# Side-chain requirements of a minibinder against spheroidene monooxygenase

The target is spheroidene monooxygenase from Flavobacteriales, possibly a single domain of it.

Target sequence: MITTISFFKYSSNKFWAFTQMSEAHKYFKNNDNVKFYKLLGTGAGNGFLVPDLSTYALLAVWNSKKNAVNFLQESEHSASIRKKAKSRKDFYLKPIQTNGLWDNQNPFKEGIVKHNMNDKIAIITRGKIRLRKQIDFWLNVPKASNAIKNAKGVEFYKGIGELPFLAQATFSIWKNFEAVKSFAYDSKAHSEIIKKTRKRNWYSEDMFTRFIITNVTEKIFNE

Starting binder sequence: MTKKERNLIYLSQIAQTLLAYIDEGDDDEDIIEFAEFLFVILLGAPKKDGRAFAEYLMKKARQ

Structure prediction before any mutation:
């Protein structure tokens, strides 16, 4: 099994891109090679409060790397992206540690692998926000998101989510595991938001998964 | 992208979020308060428009 996250950037066709949050389900819904998938929007700034309408993401768990590569390169979905998007970037991931649930399941448990000291680390976090906690959450989260984005050793950061206000999720890439540990222990803003999360009970469901990155591909579409 | 197209996308996303909470059986007054919040911060619209939108969605969802 392998996990992929893809980012599709648009300079034109942004309304078409938005419609794919609904229309693209047809490519995954009955696909036996896909164990789990999410069509995702992205955030424009700190967290996901303001949508980035130029960038969308696809998270998927595949039964094999071969099937993932074939779909991402050769499918009708891939063809539609090539016609409409400015670029795509695809991260191939294997989980090393996972806790919690996403829609009452954890699709990353079966694929756990060991990591090496110098591997780049990708992290996905997701919290589904309780309605009564929504306003409290959004008044407190910008500080934590900004701390992650500016952390030493972060090489990539993007807010992601299937519904921009229902759940807060992030995807980040770290230089190595030591950078992740240093941020977790040294960031006051990150430490404070973790404490607030526990005390204020913001989430009805949360998930945290660390990955190694096994491959990255990027295409810029000139046509 | 035009401001009109962007605002339609924001409204669609707000609607989907509020409908999710309505389906989960959350408290109507809490849903309205959140709608008012989102209308102010994303659309620059009055709280009363957020209230009216949430009440409309509740009516349609309960038909």
């Amino acid at each position: 099994m392998i996990t992929t996250i893809s980012f599709f950037k648009y300079s034109s066709n942004k309304f078409w891109a938005f419609t794919q949050m609904s229309e693209a389900h047809k490519y995954f819904k009955n696909n036996d090679n896909v164990k789990f998938y999410k069509l995702l929007g992205t955030g424009a700034g700190n967290g996901f409060l303001v949508p980035d309408l130029s960038t969308y993401a696809l998270l998927a768990v595949w039964n094999s790397k071969k099937n993932a590569v074939n779909f991402l390169q050769e499918s009708e979905h891939s063809a539609s992206i090539r016609k409409k998007a400015k670029s795509r970037k695809d991260f191939y991931l294997k989980p090393i540690q996972t806790n919690g649930l996403w829609d009452n399941q954890n699709p990353f448990k079966e694929g756990i692998v060991k990591h090496n000291m110098n591997d780049k680390i990708a992290i996905i976090t997701r919290g589904k926000i309780r309605l009564r906690k929504q306003i409290d959450f959004w008044l407190n989260v910008p500080k934590a998101s900004n701390a992650i984005k500016n952390a030493k050793g972060v090489e990539f950061y993007k807010g992601i989510g299937e519904l921009p206000f229902l759940a807060q999720a992030t995807f980040s890439i770290w230089k190595n595991f030591e950078a992740v540990k240093s941020f977790a222990y040294d960031s006051k803003a990150h430490s404070e938001i973790i404490k607030k999360t526990r005390k204020r009970n913001w989430y009805s469901e949360d998930m945290f998964t660390r990955f190694i990155i096994t491959n990255v591909t990027e295409k810029i579409f000139n046509e | 992208m035009t401001k009109k197209e962007r605002n339609l996308i924001y409204l669609s996303q707000i609607a989907q979020t509020l409908l999710a909470y309505i389906d989960e059986g959350d408290d109507d007054e809490d849903i309205i308060e959140f709608a008012e919040f989102l209308f102010v911060i994303l659309l620059g619209a009055p709280k009363k428009d957020g209230r009216a939108f949430a009440e409309y969605l509740m009516k349609k969802a309960r038909q």

Every structure and binding effect described here is predicted by computation, not measured.

## The interface helices and their connecting loop

The first candidate carries F37W in helix 2 and is predicted to bind about as tightly as the reference, meaning the best design so far, here the starting sequence. Binder F37 rests against target I135 and W138. The larger tryptophan keeps both and also reaches target L49, so there appears to be room for extra bulk but little reward for it. The mutation is not kept.

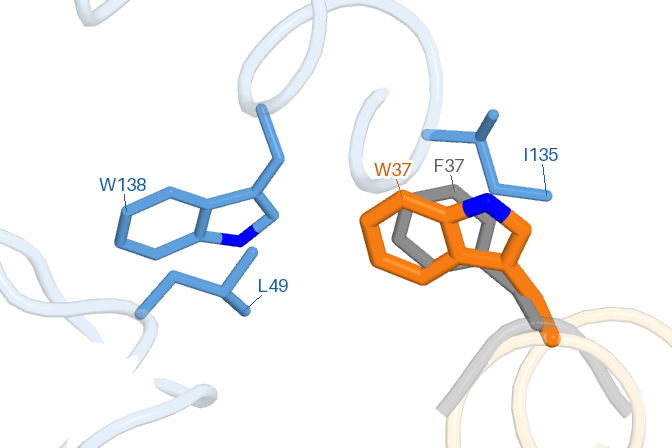
F37W beside target L49, I135 and W138, with the old side chain in gray, the new one in orange and target residues in blue. Only one of the repeated predictions is pictured each time, with dashes for its possible hydrogen bonds; the discussion ignores those that don't recur across predictions.

Combining Q13R and T17K in helix 1 with F37L gives a far poorer predicted binder. In the reference, binder Q13 lies against target F18 and F165, and binder T17 against target F165 and L166. The candidate cannot be placed reliably on the target. Two positive charges facing such a nonpolar surface are a plausible cause, although the smaller side chain at position 37 may contribute.

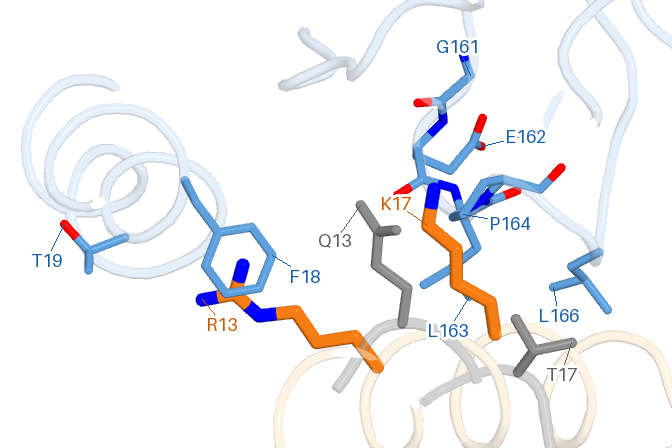
Q13R and T17K, with the candidate superimposed on the reference pose, near target F18, T19, L163, P164 and L166.

D27Y, in the loop between the helices, has essentially no predicted effect. The aspartate only grazes target L131, whereas the tyrosine leans on target R132. This new contact seems to add little, and the starting design remains the reference.

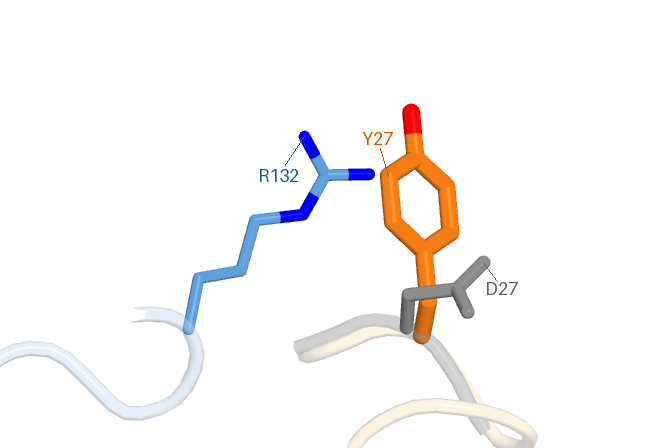
D27Y next to target R132.

## From target F18 to target L131

The next candidate pairs Q13L with Y56F in binder helix 3 and is predicted to bind more tightly. Binder L13 keeps the contact with target F18 and exchanges target F165 for P164. Leucine probably suits these nonpolar neighbors better than glutamine, whose amide is costly to bury without a hydrogen-bond partner. Binder position 56 makes no lasting target contact with either ring, but an indirect contribution cannot be excluded. Although binder M1 and R6 lose target L53, and binder I41 loses target L49, both mutations enter the reference.

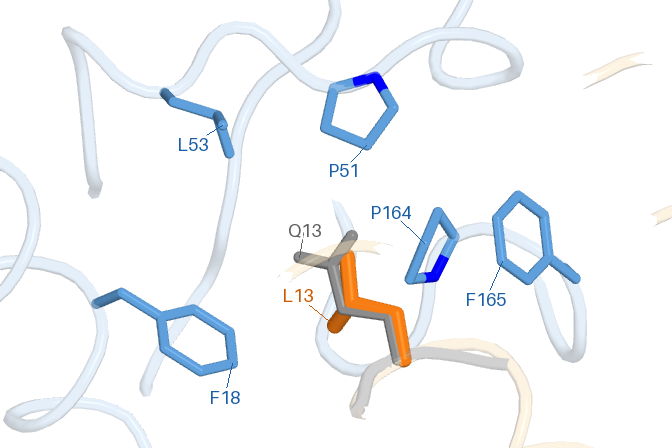
Q13L among target F18, P51, L53, P164 and F165.

Together, L13W, Y21L and D30E are expected to hurt. Tryptophan at binder position 13 adds contacts with target P51, L53 and Y56, and those just lost by binder M1, R6 and I41 return. Farther along helix 1, however, leucine cannot make the hydrogen bonds that binder Y21 forms with target Q134 and the backbone of target I129. In helix 2, binder E30 lacks the salt bridge that D30 makes with target R132, and binder I31 parts from target L131. The lost polar interactions may outweigh the added packing, and none of these mutations is kept.

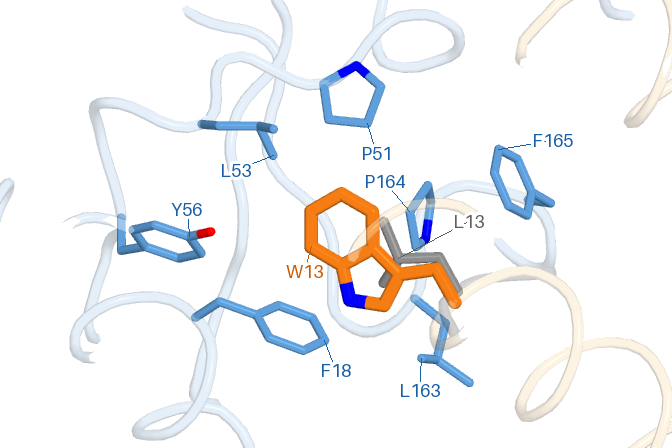
L13W surrounded by target F18, P51, L53, Y56, L163, P164 and F165.

For I9Q, T17M and D30E, the predicted effect is strongly negative. Binder I9, early in helix 1, ordinarily sits among target F15, F18 and L53, but this candidate has no dependable bound arrangement to compare. A polar amide in that hydrophobic cluster, a longer side chain against target F165 and a disturbed salt bridge to target R132 are all possible causes.

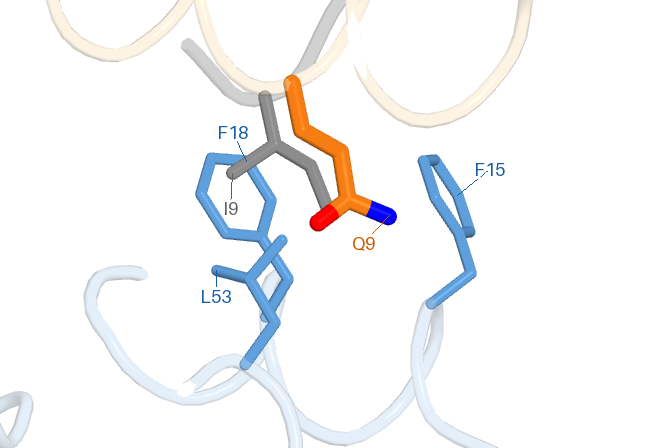
I9Q facing target F15, F18 and L53.

A candidate bearing I9V, T17S and E24Q is predicted to stabilize the complex. Binder V9 still reaches target F15, F18 and L53, while binder S17 keeps target F165 and gives up L166. At the end of helix 1, binder Q24 replaces a salt bridge to target K128 with a hydrogen bond. Binder L13 now also touches target F165, whose backbone gains a hydrogen bond from binder Y21. Smaller side chains may let the helix settle more closely, though the individual effects cannot be separated. All three mutations are carried forward.

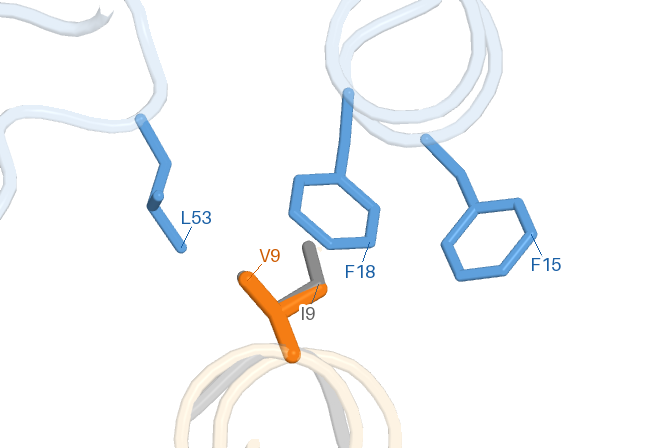
I9V with target F15, F18 and L53.

With Y21F, I31R and L38I, the design is predicted to bind much more weakly. No trustworthy pose emerges, so any explanation rests on the reference. Phenylalanine lacks the hydroxyl through which binder Y21 hydrogen-bonds to the target. Arginine brings a charge to where binder I31 meets target L131, and isoleucine alters the branching where binder L38 meets target W138 and F165. Any of these could be responsible.

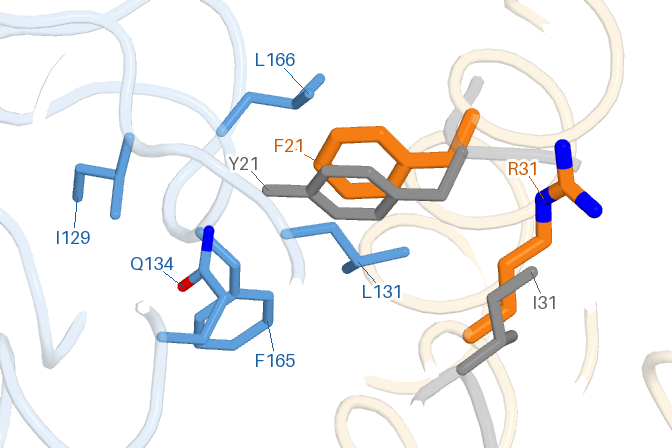
Y21F and I31R near target I129, L131, Q134, F165 and L166.

## The aromatic patches at target F18 and W138

V9A leaves predicted binding about where it is. Alanine retains target F18 but falls short of target F15 and L53, and the contacts do not explain why this loss costs so little. The reference keeps valine.

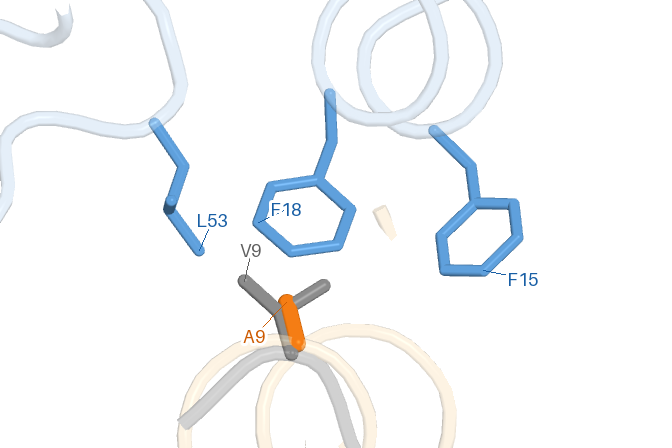
V9A opposite target F15, F18 and L53.

In helix 2, L38F is predicted to destabilize the complex. Both side chains contact target W138 and F165, and the differences appear in helix 1: binder L13 loses target P51 and F165, and binder Y21 loses its hydrogen bond to the backbone of target I129. The bulkier ring may act as a wedge, keeping its own neighbors while displacing the adjacent helix.

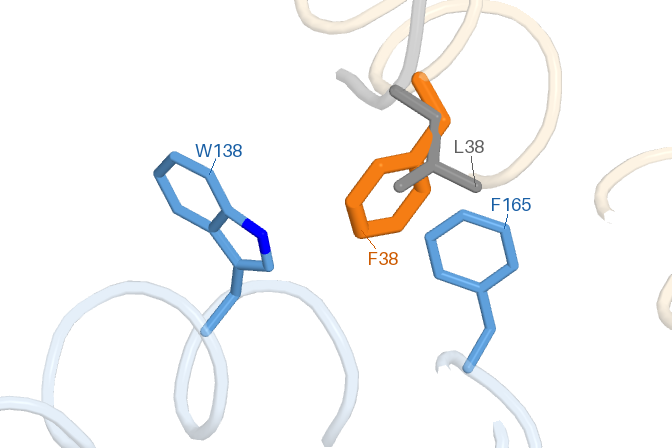
L38F against target W138 and F165.

The combination of Y10L, F34V and L38F makes a poorer predicted binder. Binder position 10 still touches target P51. Valine at position 34 keeps target L131 and Q134 but no longer reaches F165, and binder F38 lacks the contact with target W138. Binder L13, I31 and I41 also lose target F165, L131 and W138, respectively. Because L38F is unfavorable alone, the cost of the other two mutations is uncertain. The reference is unchanged.

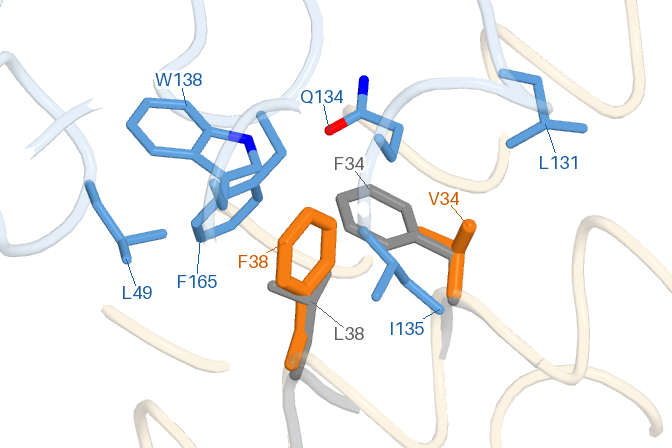
F34V and L38F amid target L49, L131, Q134, I135, W138 and F165.

## Helix 1 and the target loop at P51

V9L is expected to help binding. Leucine meets the same target residues as valine, F15, F18 and L53, but neighboring binder Y10 gains a hydrogen bond to the backbone of target P51 and a contact with target L53. Binder L13 meanwhile loses target F165. Leucine is longer than valine and branches farther from the backbone, which may seat this end of the helix better. The mutation joins the reference.

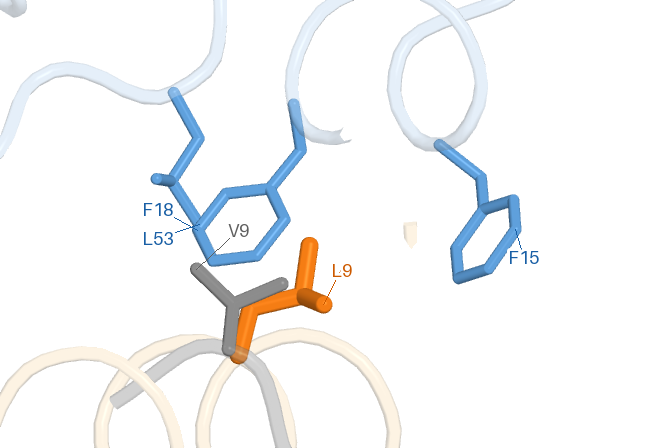
V9L alongside target F15, F18 and L53.

The predicted effect of L13I is negative. Isoleucine keeps target F18 and P51 and trades target P164 for L163 and F165. Elsewhere, binder Q16 loses target L163, and binder I41 and L42 both lose target W138. Since the two side chains are equal in size, shape is the likely cause: branching next to the backbone may shift how both helices lie. Leucine stays.

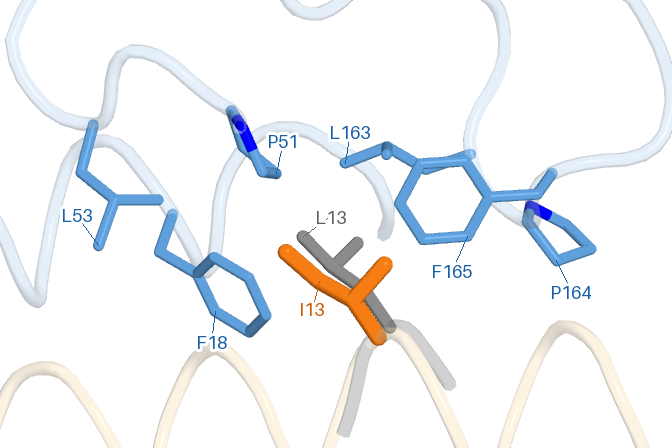
L13I among target F18, P51, L53, L163, P164 and F165.

Introducing Y10E, S12Q and I14M is predicted to weaken binding greatly. In the reference, these positions contact target P51 and L53, target F18 and target F165, respectively, whereas the candidate finds no well-defined placement. A carboxylate replacing an aromatic ring beside a nonpolar loop is a reasonable suspect, but the other mutations may matter as much.

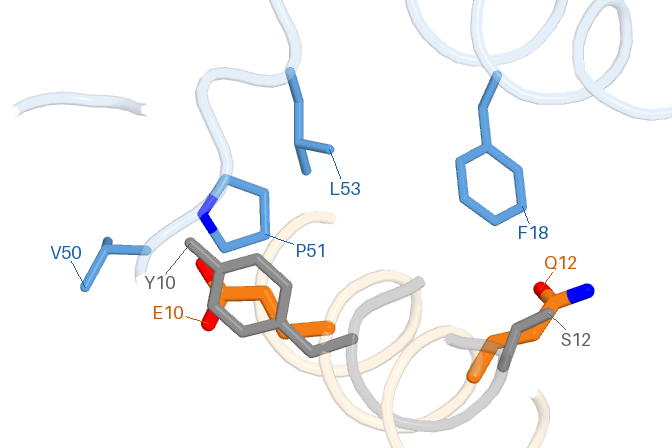
Y10E and S12Q near target F18, V50, P51 and L53.

L9I with S17T, which restores two starting residues, is predicted to destabilize the complex severely. Both positions keep their target partners, yet binder Y10 loses its hydrogen bond to target P51 and its contact with target L53, and binder I14 loses target F165. Both new side chains branch next to the backbone, which is generally less favorable in a helix and may disturb its fit. Their shares of the effect are unknown, and these modest contact changes do not fully explain its size.

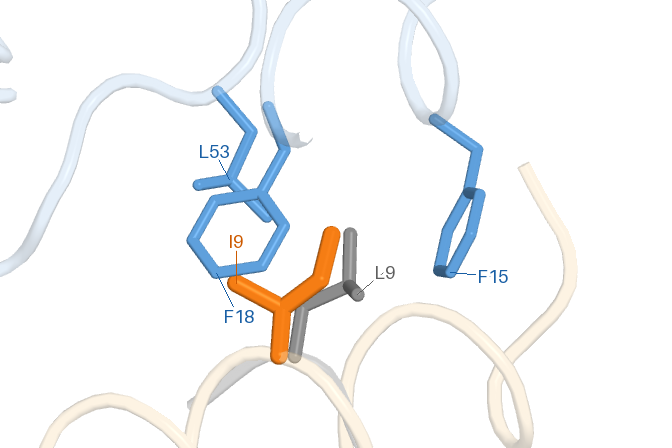
L9I beside target F15, F18 and L53.

## The interface as a whole

The best design is the reference established by V9L. It differs from the start by I9L, Q13L, T17S, E24Q and Y56F and is predicted to bind far more tightly, with a confidently modelled interface.

Final binder sequence: MTKKERNLLYLSLIAQSLLAYIDQGDDDEDIIEFAEFLFVILLGAPKKDGRAFAEFLMKKARQ

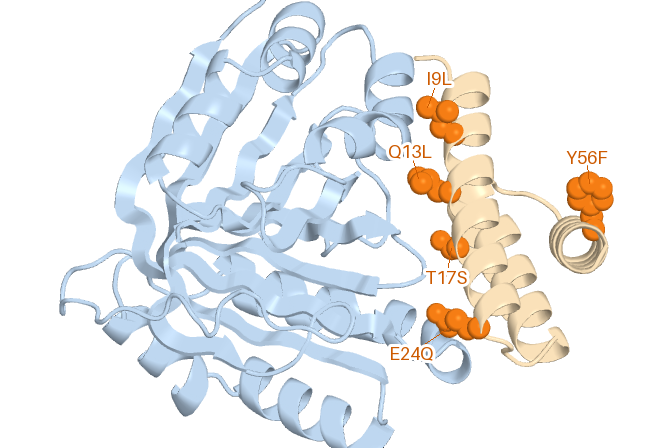
The final complex, with the target in pale blue, the binder in pale orange and side chains that differ from the start as orange spheres.

The predictions favor a hydrophobic two-helix face with a few specific polar anchors. On helix 1, they prefer leucine at position 9, against target F15, F18 and L53, and at position 13, against target F18, P51 and P164. Binder Y10 and Y21 combine packing with hydrogen bonds to the target backbone. A small serine at position 17 and glutamine at position 24 suit the best design, although neither is tested alone. On helix 2, binder D30 pairs with target R132 and binder I31 meets target L131, while binder F34, F37, L38, I41 and L42 cover the patch formed by target I135, W138 and F165.

The clearest mutations to avoid are isoleucine at position 13 and phenylalanine at position 38. Combined mutations also argue against placing charges on the nonpolar face, removing the hydroxyl of binder Y21, or restoring isoleucine and threonine together at positions 9 and 17. Larger side chains at positions 27 and 37 bring no predicted gain. Overall, the predictions favor side chains that fit their own site while leaving the neighboring hydrogen bonds and packing intact.